# Varying an antibody against a type VI secretion system protein

The starting design was an antibody Fv set against the strands and neighbouring loops of a type VI secretion system protein from Alphaproteobacteria. All structures here were computed, so every effect on binding is a prediction rather than a measurement.

Target: MDSPVAVDLVFVMDADALQGVANLSAAQWFKDKGQLLLAYPTGLRVRSFELVPRRSLAYPLAAADEGVAALVFAHYPTPGTHRARVDRLKSVNVRLGRNAFTIEPGQ

Starting design: VH: QITLKESGPTLVKPTQTLTLTCTFSGFSLSSSDMEVSWIRQPPGKALEWLASILPGGATQNNPSLKSRLTVTKDTSKNQVVLTMTNMDPVDTATYYCARLVIGKNFTLYFGIWGQGTLVTVSS VL: DIQMTQSPSSLSTSVGDRVTITCRASQDINKYLAWYQQKPGKAPKLLIYAASTLQSGVASRFSGSGSGTDFTFTISSLQPEDVATYFCQQDFKEPFTFGQGTKLEIK

The two are predicted to dock like this:
Amino acid sequence: MDSPVAVDLVFVMDADALQGVANLSAAQWFKDKGQLLLAYPTGLRVRSFELVPRRSLAYPLAAADEGVAALVFAHYPTPGTHRARVDRLKSVNVRLGRNAFTIEPGQ
Amino acid sequence: QITLKESGPTLVKPTQTLTLTCTFSGFSLSSSDMEVSWIRQPPGKALEWLASILPGGATQNNPSLKSRLTVTKDTSKNQVVLTMTNMDPVDTATYYCARLVIGKNFTLYFGIWGQGTLVTVSS
Amino acid sequence: DIQMTQSPSSLSTSVGDRVTITCRASQDINKYLAWYQQKPGKAPKLLIYAASTLQSGVASRFSGSGSGTDFTFTISSLQPEDVATYFCQQDFKEPFTFGQGTKLEIK
């Protein structure tokens, strides 16, 4: 029985915010998210989803012409960083497995 | 032109489950940029966002209603379906489906709305 | 949740007058705000997104400004067809939330 996993897409709008989030694991991101959003009120934009394993999140990234980075965090309870940097893609497909996710380029 | 149309019952009784369907024309739900939301408006009150679904099946639910809402899609019928359990008279509202558009710098806005369907919850 | 507070709740003024409606967010939402017009019995119509960007096909007498927590919607010269209720909506984070609306009437 697969529980939902929280998935955050984090769009980073400036270099100061990037220094604050680029090296975080998902566990650290979800723990400190409130403080980070207060610290970088204009530097971070977040979309938050819940998905069950075997489902995917498809998201267009080409509209982020002015951002400096895009990150995916997935709140799995298993060991691992559960983070990916996706800003080089025109579109992203985040495919959830039971214990980890994978990133595929979208159309 | 993209159009959306809500369909479903206009009257339900307390404790019943509401099922509403949003049917799309002029656009495919399999498109990678098609995000659909359900929004309601109680008479004389503010709009309330309920839930959204993306092409890959990812969903978001308003936390205040999370356990009551299920959103699914049927791409072969170009339909999105809202299911809301345990209806109560306070849930009386006009229910809209709308396309959430992803604009530059990830601005988000409801660019295209259906006409709405009034759902009354009464004994 | 981010609360959106509009003022005034209602406004009655004359054709040709300048109309100003304000919206205040309970936290910094950058520029992530939209304005909608809703006529009785109709769905909302998008007028402005990203605080100040006019949607295609919308009359130029409508404008928006602001960032952070304080936002302003303006009709430069009120027309009879502008009688409606106007709402702001934040898109900074879920749940997306709306102002209670401002009912605009002609004297």
């Amino acid at each position: 029985m697969d529980s939902p996993v929280a998935v955050d897409l984090v769009f980073v709008m400036d270099a100061d915010a990037l220094q604050g989030v680029a090296n975080l694991s998902a566990a650290q991101w979800f723990k400190d998210k409130g403080q980070l959003l207060l610290a970088y009120p204009t530097g971070l934009r977040v979309r938050s989803f819940e998905l069950v394993p075997r489902r995917s999140l498809a998201y267009p990234l080409a509209a982020a012409d002015e951002g400096v980075a895009a990150l995916v965090f997935a709140h799995y309870p298993t060991p691992g960083t559960h983070r990916a940097r996706v800003d080089r893609l025109k579109s992203v497909n985040v495919r959830l497995g039971r214990n980890a996710f994978t990133i595929e380029p979208g159309q | 032109q993209i159009t959306l149309k809500e369909s479903g019952p206009t009257l339900v009784k307390p404790t019943q489950t509401l099922t509403l369907t949003c049917t799309f024309s002029g656009f495919s739900l399999s498109s990678s940029d098609m995000e659909v939301s359900w929004i309601r408006q109680p008479p004389g009150k503010a709009l309330e966002w309920l839930a959204s679904i993306l092409p890959g099946g990812a969903t978001q639910n308003n936390p205040s209603l999370k356990s009551r809402l299920t959103v699914t899609k049927d791409t072969s019928k170009n339909q999105v379906v809202l299911t809301m359990t345990n209806m109560d008279p306070v849930d009386t509202a006009t229910y809209y489906c709308a396309r959430l558009v992803i604009g530059k710098n990830f601005t988000l806005y409801f660019g295209i709305w259906g006409q709405g369907t009034l759902v009354t919850v009464s004994s | 949740d981010i609360q959106m507070t509009q003022s005034p709740s209602s406004l009655s003024t004359s054709v040709g007058d300048r109309v100003t409606i304000t919206c205040r967010a309970s936290q910094d939402i950058n520029k992530y705000l939209a304005w909608y017009q809703q006529k009785p019995g109709k769905a909302p119509k998008l007028l402005i997104y990203a605080a100040s960007t006019l949607q295609s096909g919308v009359a130029s007498r409508f404008s928006g400004s602001g960032s952070g927590t304080d936002f302003t919607f303006t009709i430069s010269s009120l027309q009879p067809e502008d009688v409606a209720t106007y709402f702001c909506q934040q898109d900074f984070k879920e749940p997306f939330t709306f102002g209670q609306g401002t009912k605009l009437e002609i004297k």

Numbering runs sequentially along each chain. Heavy CDR-H2 lay on target F49, L51, L57 and Y59, while CDR-H3 reached target F11 and the stretch from Y59 to E66. Acidic side chains held two target arginines: light D91 paired with R45, and heavy E35 and light E94 with R47. Each candidate was made from, and compared with, the best design so far, called the parent.

## 1. Light E94→T

Light E94, in CDR-L3, formed a salt bridge with target R47. Threonine likely disfavored complex formation, and the parent stayed. No reliable pose emerged, but a short, neutral side chain could not keep that charge pair.

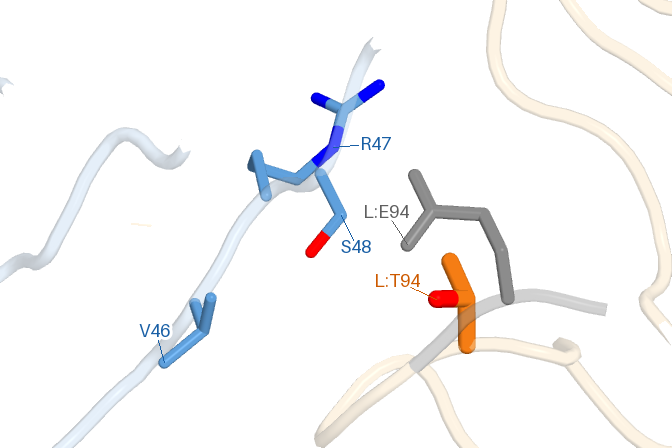
Light E94→T near target R47, with the old side chain gray, the new one orange and target residues blue. Each close-up shows one of several predicted models, with close polar atoms joined by dashes; a bond that most other predictions lack is treated as absent in the text.

## 2. Heavy L100→F

Heavy L100, in CDR-H3, only grazed target R47. With phenylalanine, the predicted outcome for binding was a decline, so leucine remained. The candidate's placement was uncertain, and so faint a contact explains little.

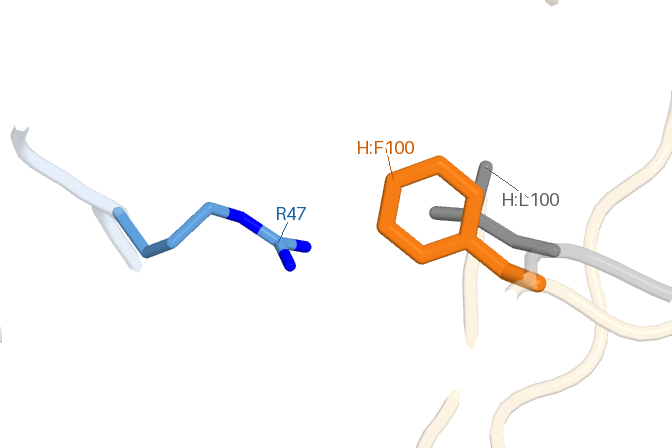
Heavy L100→F near target R47.

## 3. Heavy F106→I

Heavy F106, in CDR-H3, rested against target F11, Y59, L61 and A64, its backbone hydrogen-bonded to R45. In the model, isoleucine seemed to help binding, and this candidate became the parent.

Isoleucine gave up target Y59 and L61, kept the other contacts, and added packing against R45 and A63, plus a backbone-to-backbone hydrogen bond with A63. The smaller side chain may have let the two loops approach more closely.

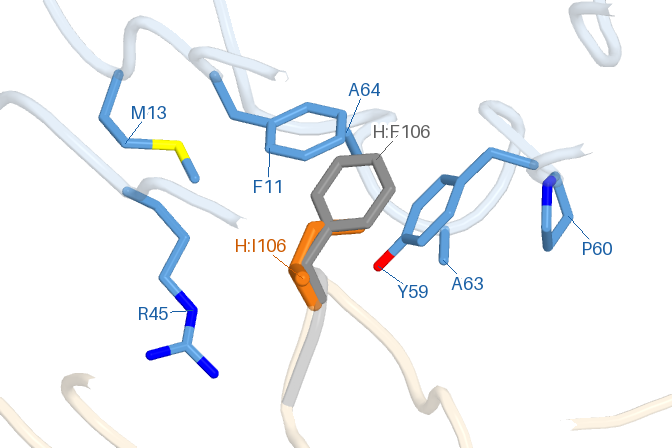
Heavy F106→I among target F11, R45, Y59, A63 and A64.

## 4. Heavy I106→L

Heavy I106 nestled among target F11, R45, A63 and A64. Leucine was predicted to strongly disfavor complex formation and was dropped. It gave no dependable pose. Because these residues are isomers, branching probably mattered here more than hydrophobicity.

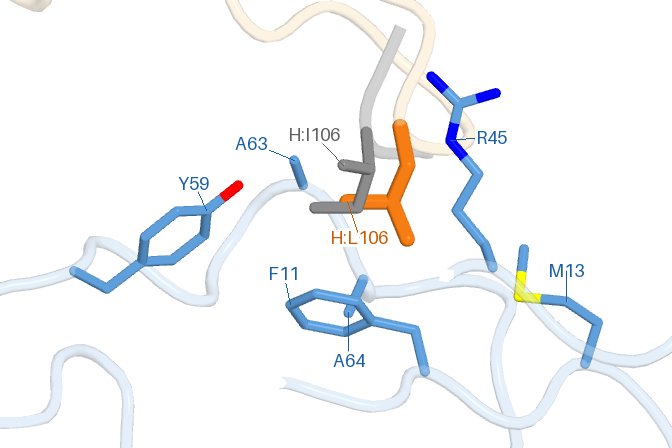
Heavy I106→L among target F11, R45, A63 and A64.

## 5. Heavy K104→T

In the parent, heavy K104 of CDR-H3 made a salt bridge with target E66. Changing it to threonine brought a decline in predicted binding, so lysine stayed. The lost charge pair and threonine's backbone preferences were both possible causes, and no trustworthy structure separated them.

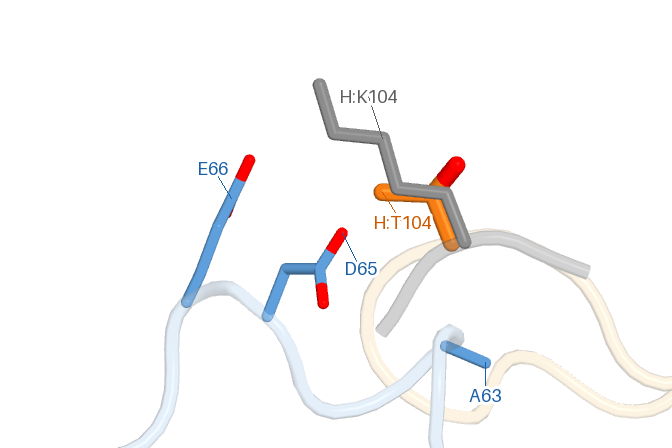
Heavy K104→T near target A63, D65 and E66.

## 6. Heavy I106→Y

Tyrosine replaced heavy I106, which touched target F11, R45, A63 and A64. The mutation seemed binding-neutral in the model, and isoleucine was retained. Tyrosine kept target F11, A64 and the backbone bond to R45, but lost A63. Neither small size nor the A63 bond therefore appeared essential.

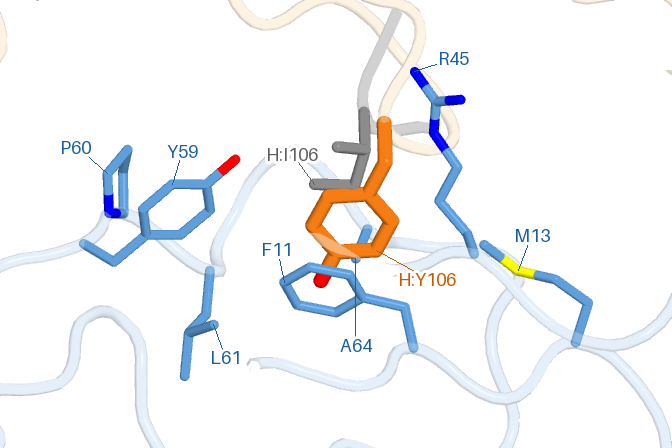
Heavy I106→Y among target F11, R45, Y59 and A64.

## 7. Heavy A58→K

Heavy A58, in CDR-H2, sat against target L51. Lysine likely disfavored complex formation by a wide margin and was not kept. The complex could not be placed reliably, but a long, charged side chain plausibly fitted this hydrophobic patch poorly.

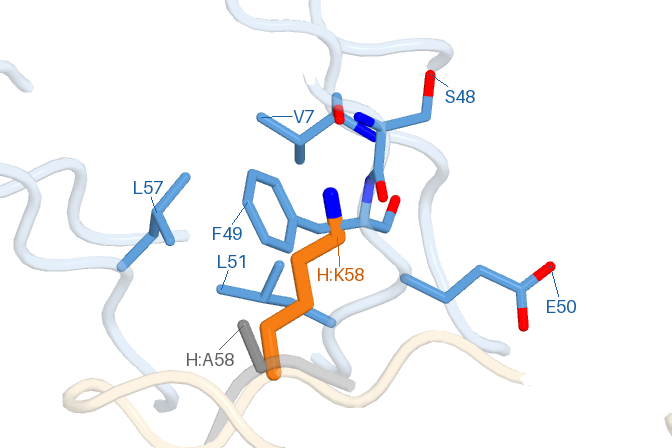
Heavy A58→K, laid onto the parent's pose, near target F49, L51 and L57.

## 8. Heavy K104→L

Heavy K104, the partner of target E66, was changed to leucine. Predicted binding was about the same, and the parent stood. Leucine merely brushed target A63 and D65. The salt bridge thus looked dispensable, suggesting that threonine had suffered for another reason, perhaps its branching beside the backbone.

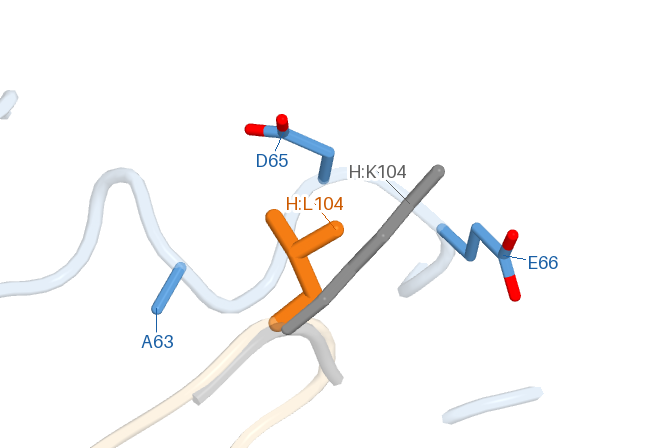
Heavy K104→L near target A63, D65 and E66.

## 9. Heavy N105→L

Heavy N105, in CDR-H3, shared a backbone hydrogen bond with target A63 and lay against E66, bonding to both its backbone and side chain. Leucine seemed to hurt modelled binding badly, so asparagine remained. No convincing pose resulted. Leucine's side chain cannot form hydrogen bonds, which probably loosened the hold on this target loop.

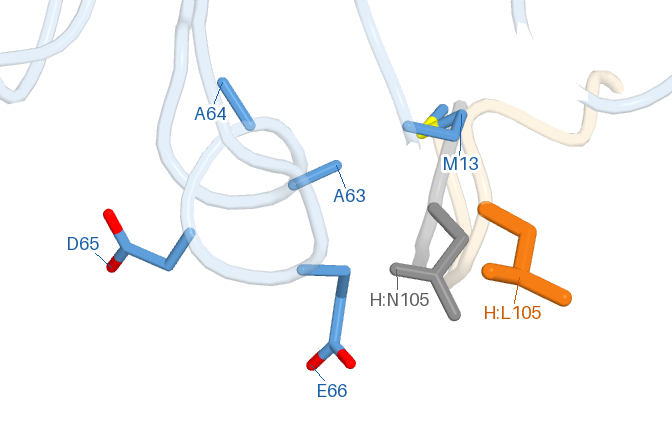
Heavy N105→L near target A63, D65 and E66.

## 10. Heavy T59→K and heavy I106→Q

Heavy T59, in CDR-H2, skimmed target E50, while heavy I106 contacted target F11, R45, A63 and A64. Together, lysine and glutamine likely favored complex formation, and both were carried forward.

The lysine only lightly touched target F49 and E50. The glutamine kept the F11 packing and R45 backbone bond, and added hydrogen bonds to target Y59 and D65. Next door, heavy N105 traded its backbone bond with target A63 for one with D65. An amide may suit this partly polar site, but neither mutation was tried alone, so the credit cannot be divided.

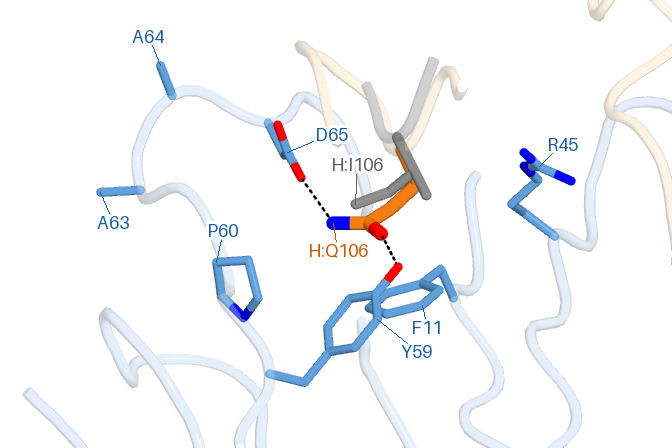
Heavy I106→Q among target F11, R45, Y59 and D65.

## 11. Heavy Q106→L

Heavy Q106 leaned on target F11 and bonded to R45, Y59 and D65. With leucine, the computed outcome for binding was a steep decline, and glutamine stayed. The pose was unresolved. Losing the amide may have contributed, but leucine had also fallen far short of isoleucine, again implicating shape.

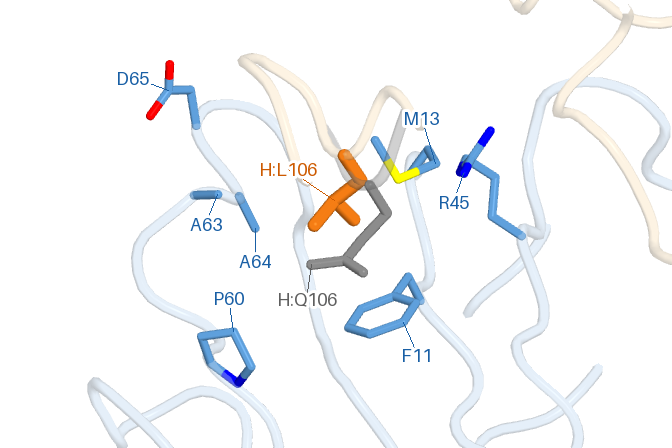
Heavy Q106→L among target F11, R45 and D65.

## 12. Heavy A58→M

Heavy A58 now touched target F49 and L51. Methionine seemed to hurt predicted binding and was set aside. It kept both contacts and also reached target L57, so contacts alone do not explain the decline. Taken with lysine, it suggested limited room here.

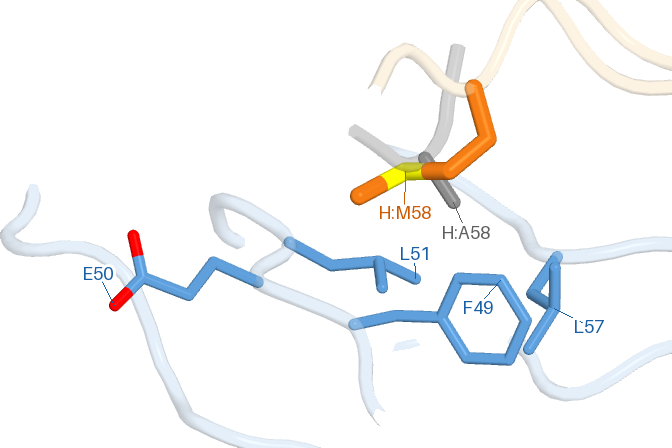
Heavy A58→M near target F49, L51 and L57.

## 13. Heavy T107→S and light F92→Y

Heavy T107, in CDR-H3, scarcely met target R45, to which light F92, in CDR-L3, made a backbone hydrogen bond. The two mutations likely left complex formation about unaffected, and neither was adopted. Both contacts survived these conservative swaps, and tyrosine added a hydrogen bond to the backbone of target P41, with no evident net benefit.

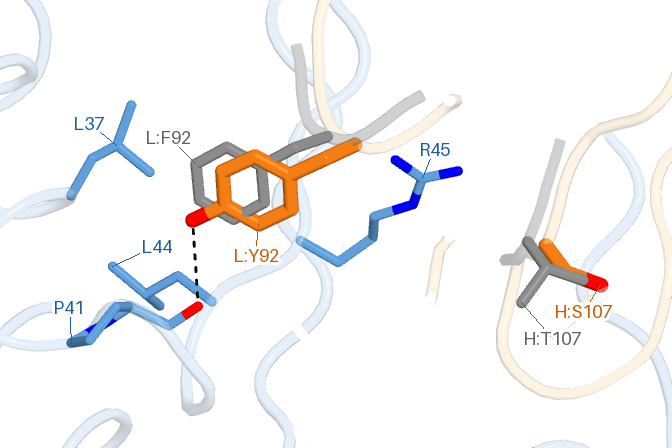
Light F92→Y and heavy T107→S near target P41 and R45.

## 14. Heavy T107→D

Heavy T107, at the fringe of target R45, was changed to aspartate. Predicted binding fell sharply, and threonine stayed. There was no secure pose to inspect. A nearby arginine does not guarantee a salt bridge, and the new charge may have been partly buried or repelled by target E66.

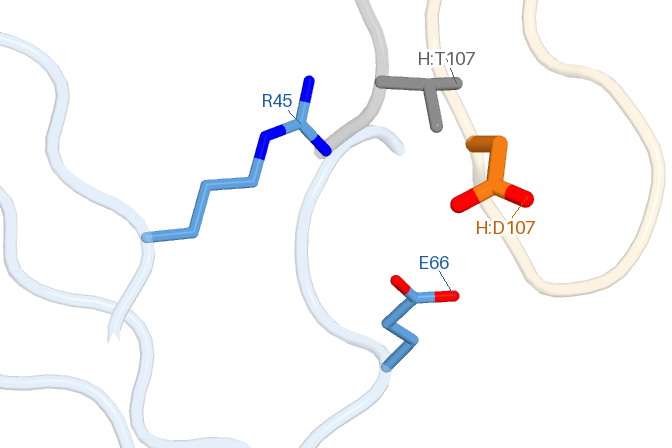
Heavy T107→D near target R45 and E66.

## 15. Heavy T107→W and light F92→I

Heavy T107 grazed target R45, and light F92 bonded to it through the backbone. Tryptophan and isoleucine together seemed to hurt modelled binding severely, and both were discarded. The arrangement remained uncertain. Crowding by tryptophan, loss of the light-chain ring, or both could have been responsible.

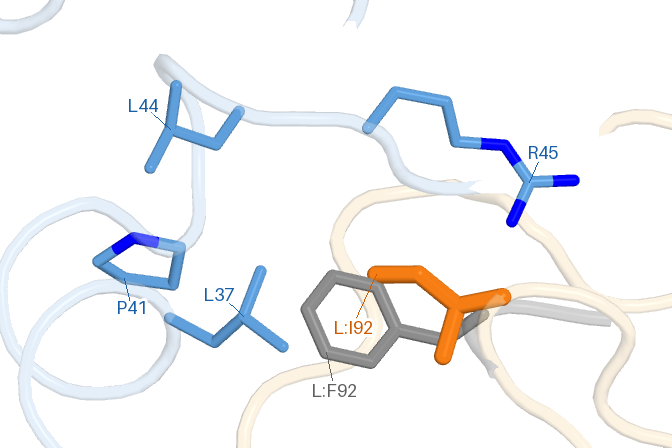
Light F92→I, laid onto the parent's pose, near target P41, L44 and R45.

## 16. Heavy K104→P

Heavy K104 lay along target E66 and formed a salt bridge with it. Proline was predicted to strongly favor complex formation and was kept.

Proline made no lasting target contact. Elsewhere, heavy L54 gained packing against target L57, heavy Q106 bonded to the backbone of target P60, and light D28 replaced light N30 against target T42. Proline restricts the backbone and may have held CDR-H3 in a favorable shape. A mainly conformational role would also fit the differing results for leucine and threonine.

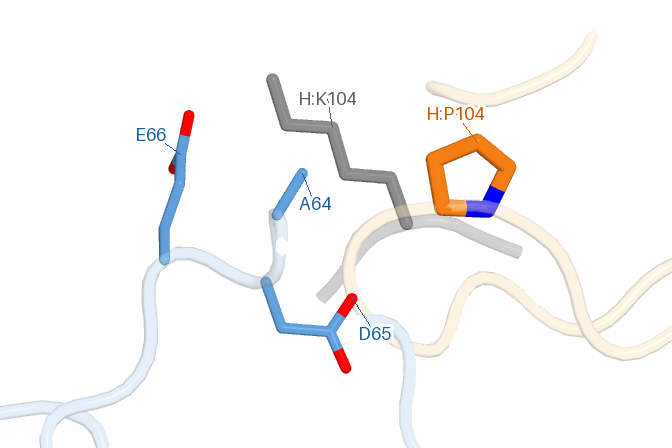
Heavy K104→P near target A64, D65 and E66.

## What this target wants from a binder

Candidate 16 was the best design, carrying heavy T59→K, K104→P and F106→Q relative to the start. Its predicted binding was far better than the starting design's, and its interface was modelled with confidence.

Final design: VH: QITLKESGPTLVKPTQTLTLTCTFSGFSLSSSDMEVSWIRQPPGKALEWLASILPGGAKQNNPSLKSRLTVTKDTSKNQVVLTMTNMDPVDTATYYCARLVIGPNQTLYFGIWGQGTLVTVSS VL: DIQMTQSPSSLSTSVGDRVTITCRASQDINKYLAWYQQKPGKAPKLLIYAASTLQSGVASRFSGSGSGTDFTFTISSLQPEDVATYFCQQDFKEPFTFGQGTKLEIK

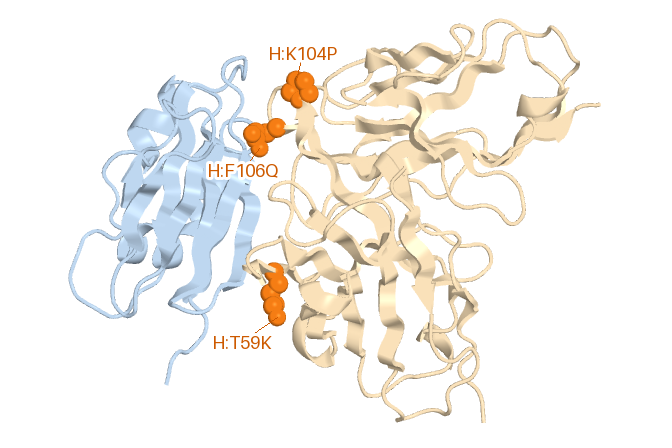
The final complex, with the target pale blue, the binder pale orange and side chains that differ from the start as orange spheres.

The predictions favor acidic partners for the target's arginines: heavy E35 and light E94 for R47, and light D91 for R45, although only E94 was varied. They favor hydrophobic cover on the target's strands, with heavy L54 and a small residue at heavy 58 over the F49, L51 and L57 patch, and heavy I102 on Y59 and P60.

In CDR-H3, they favor proline at 104 and asparagine at 105, bonding to target E66. At heavy 106, glutamine, introduced alongside heavy K59, combined packing on target F11 with hydrogen bonds, while isoleucine and tyrosine were also workable. The predictions argue against leucine at heavy 105 or 106, long side chains at heavy 58, phenylalanine at heavy 100, threonine at heavy 104 or light 94, aspartate at heavy 107, and heavy W107 paired with light I92.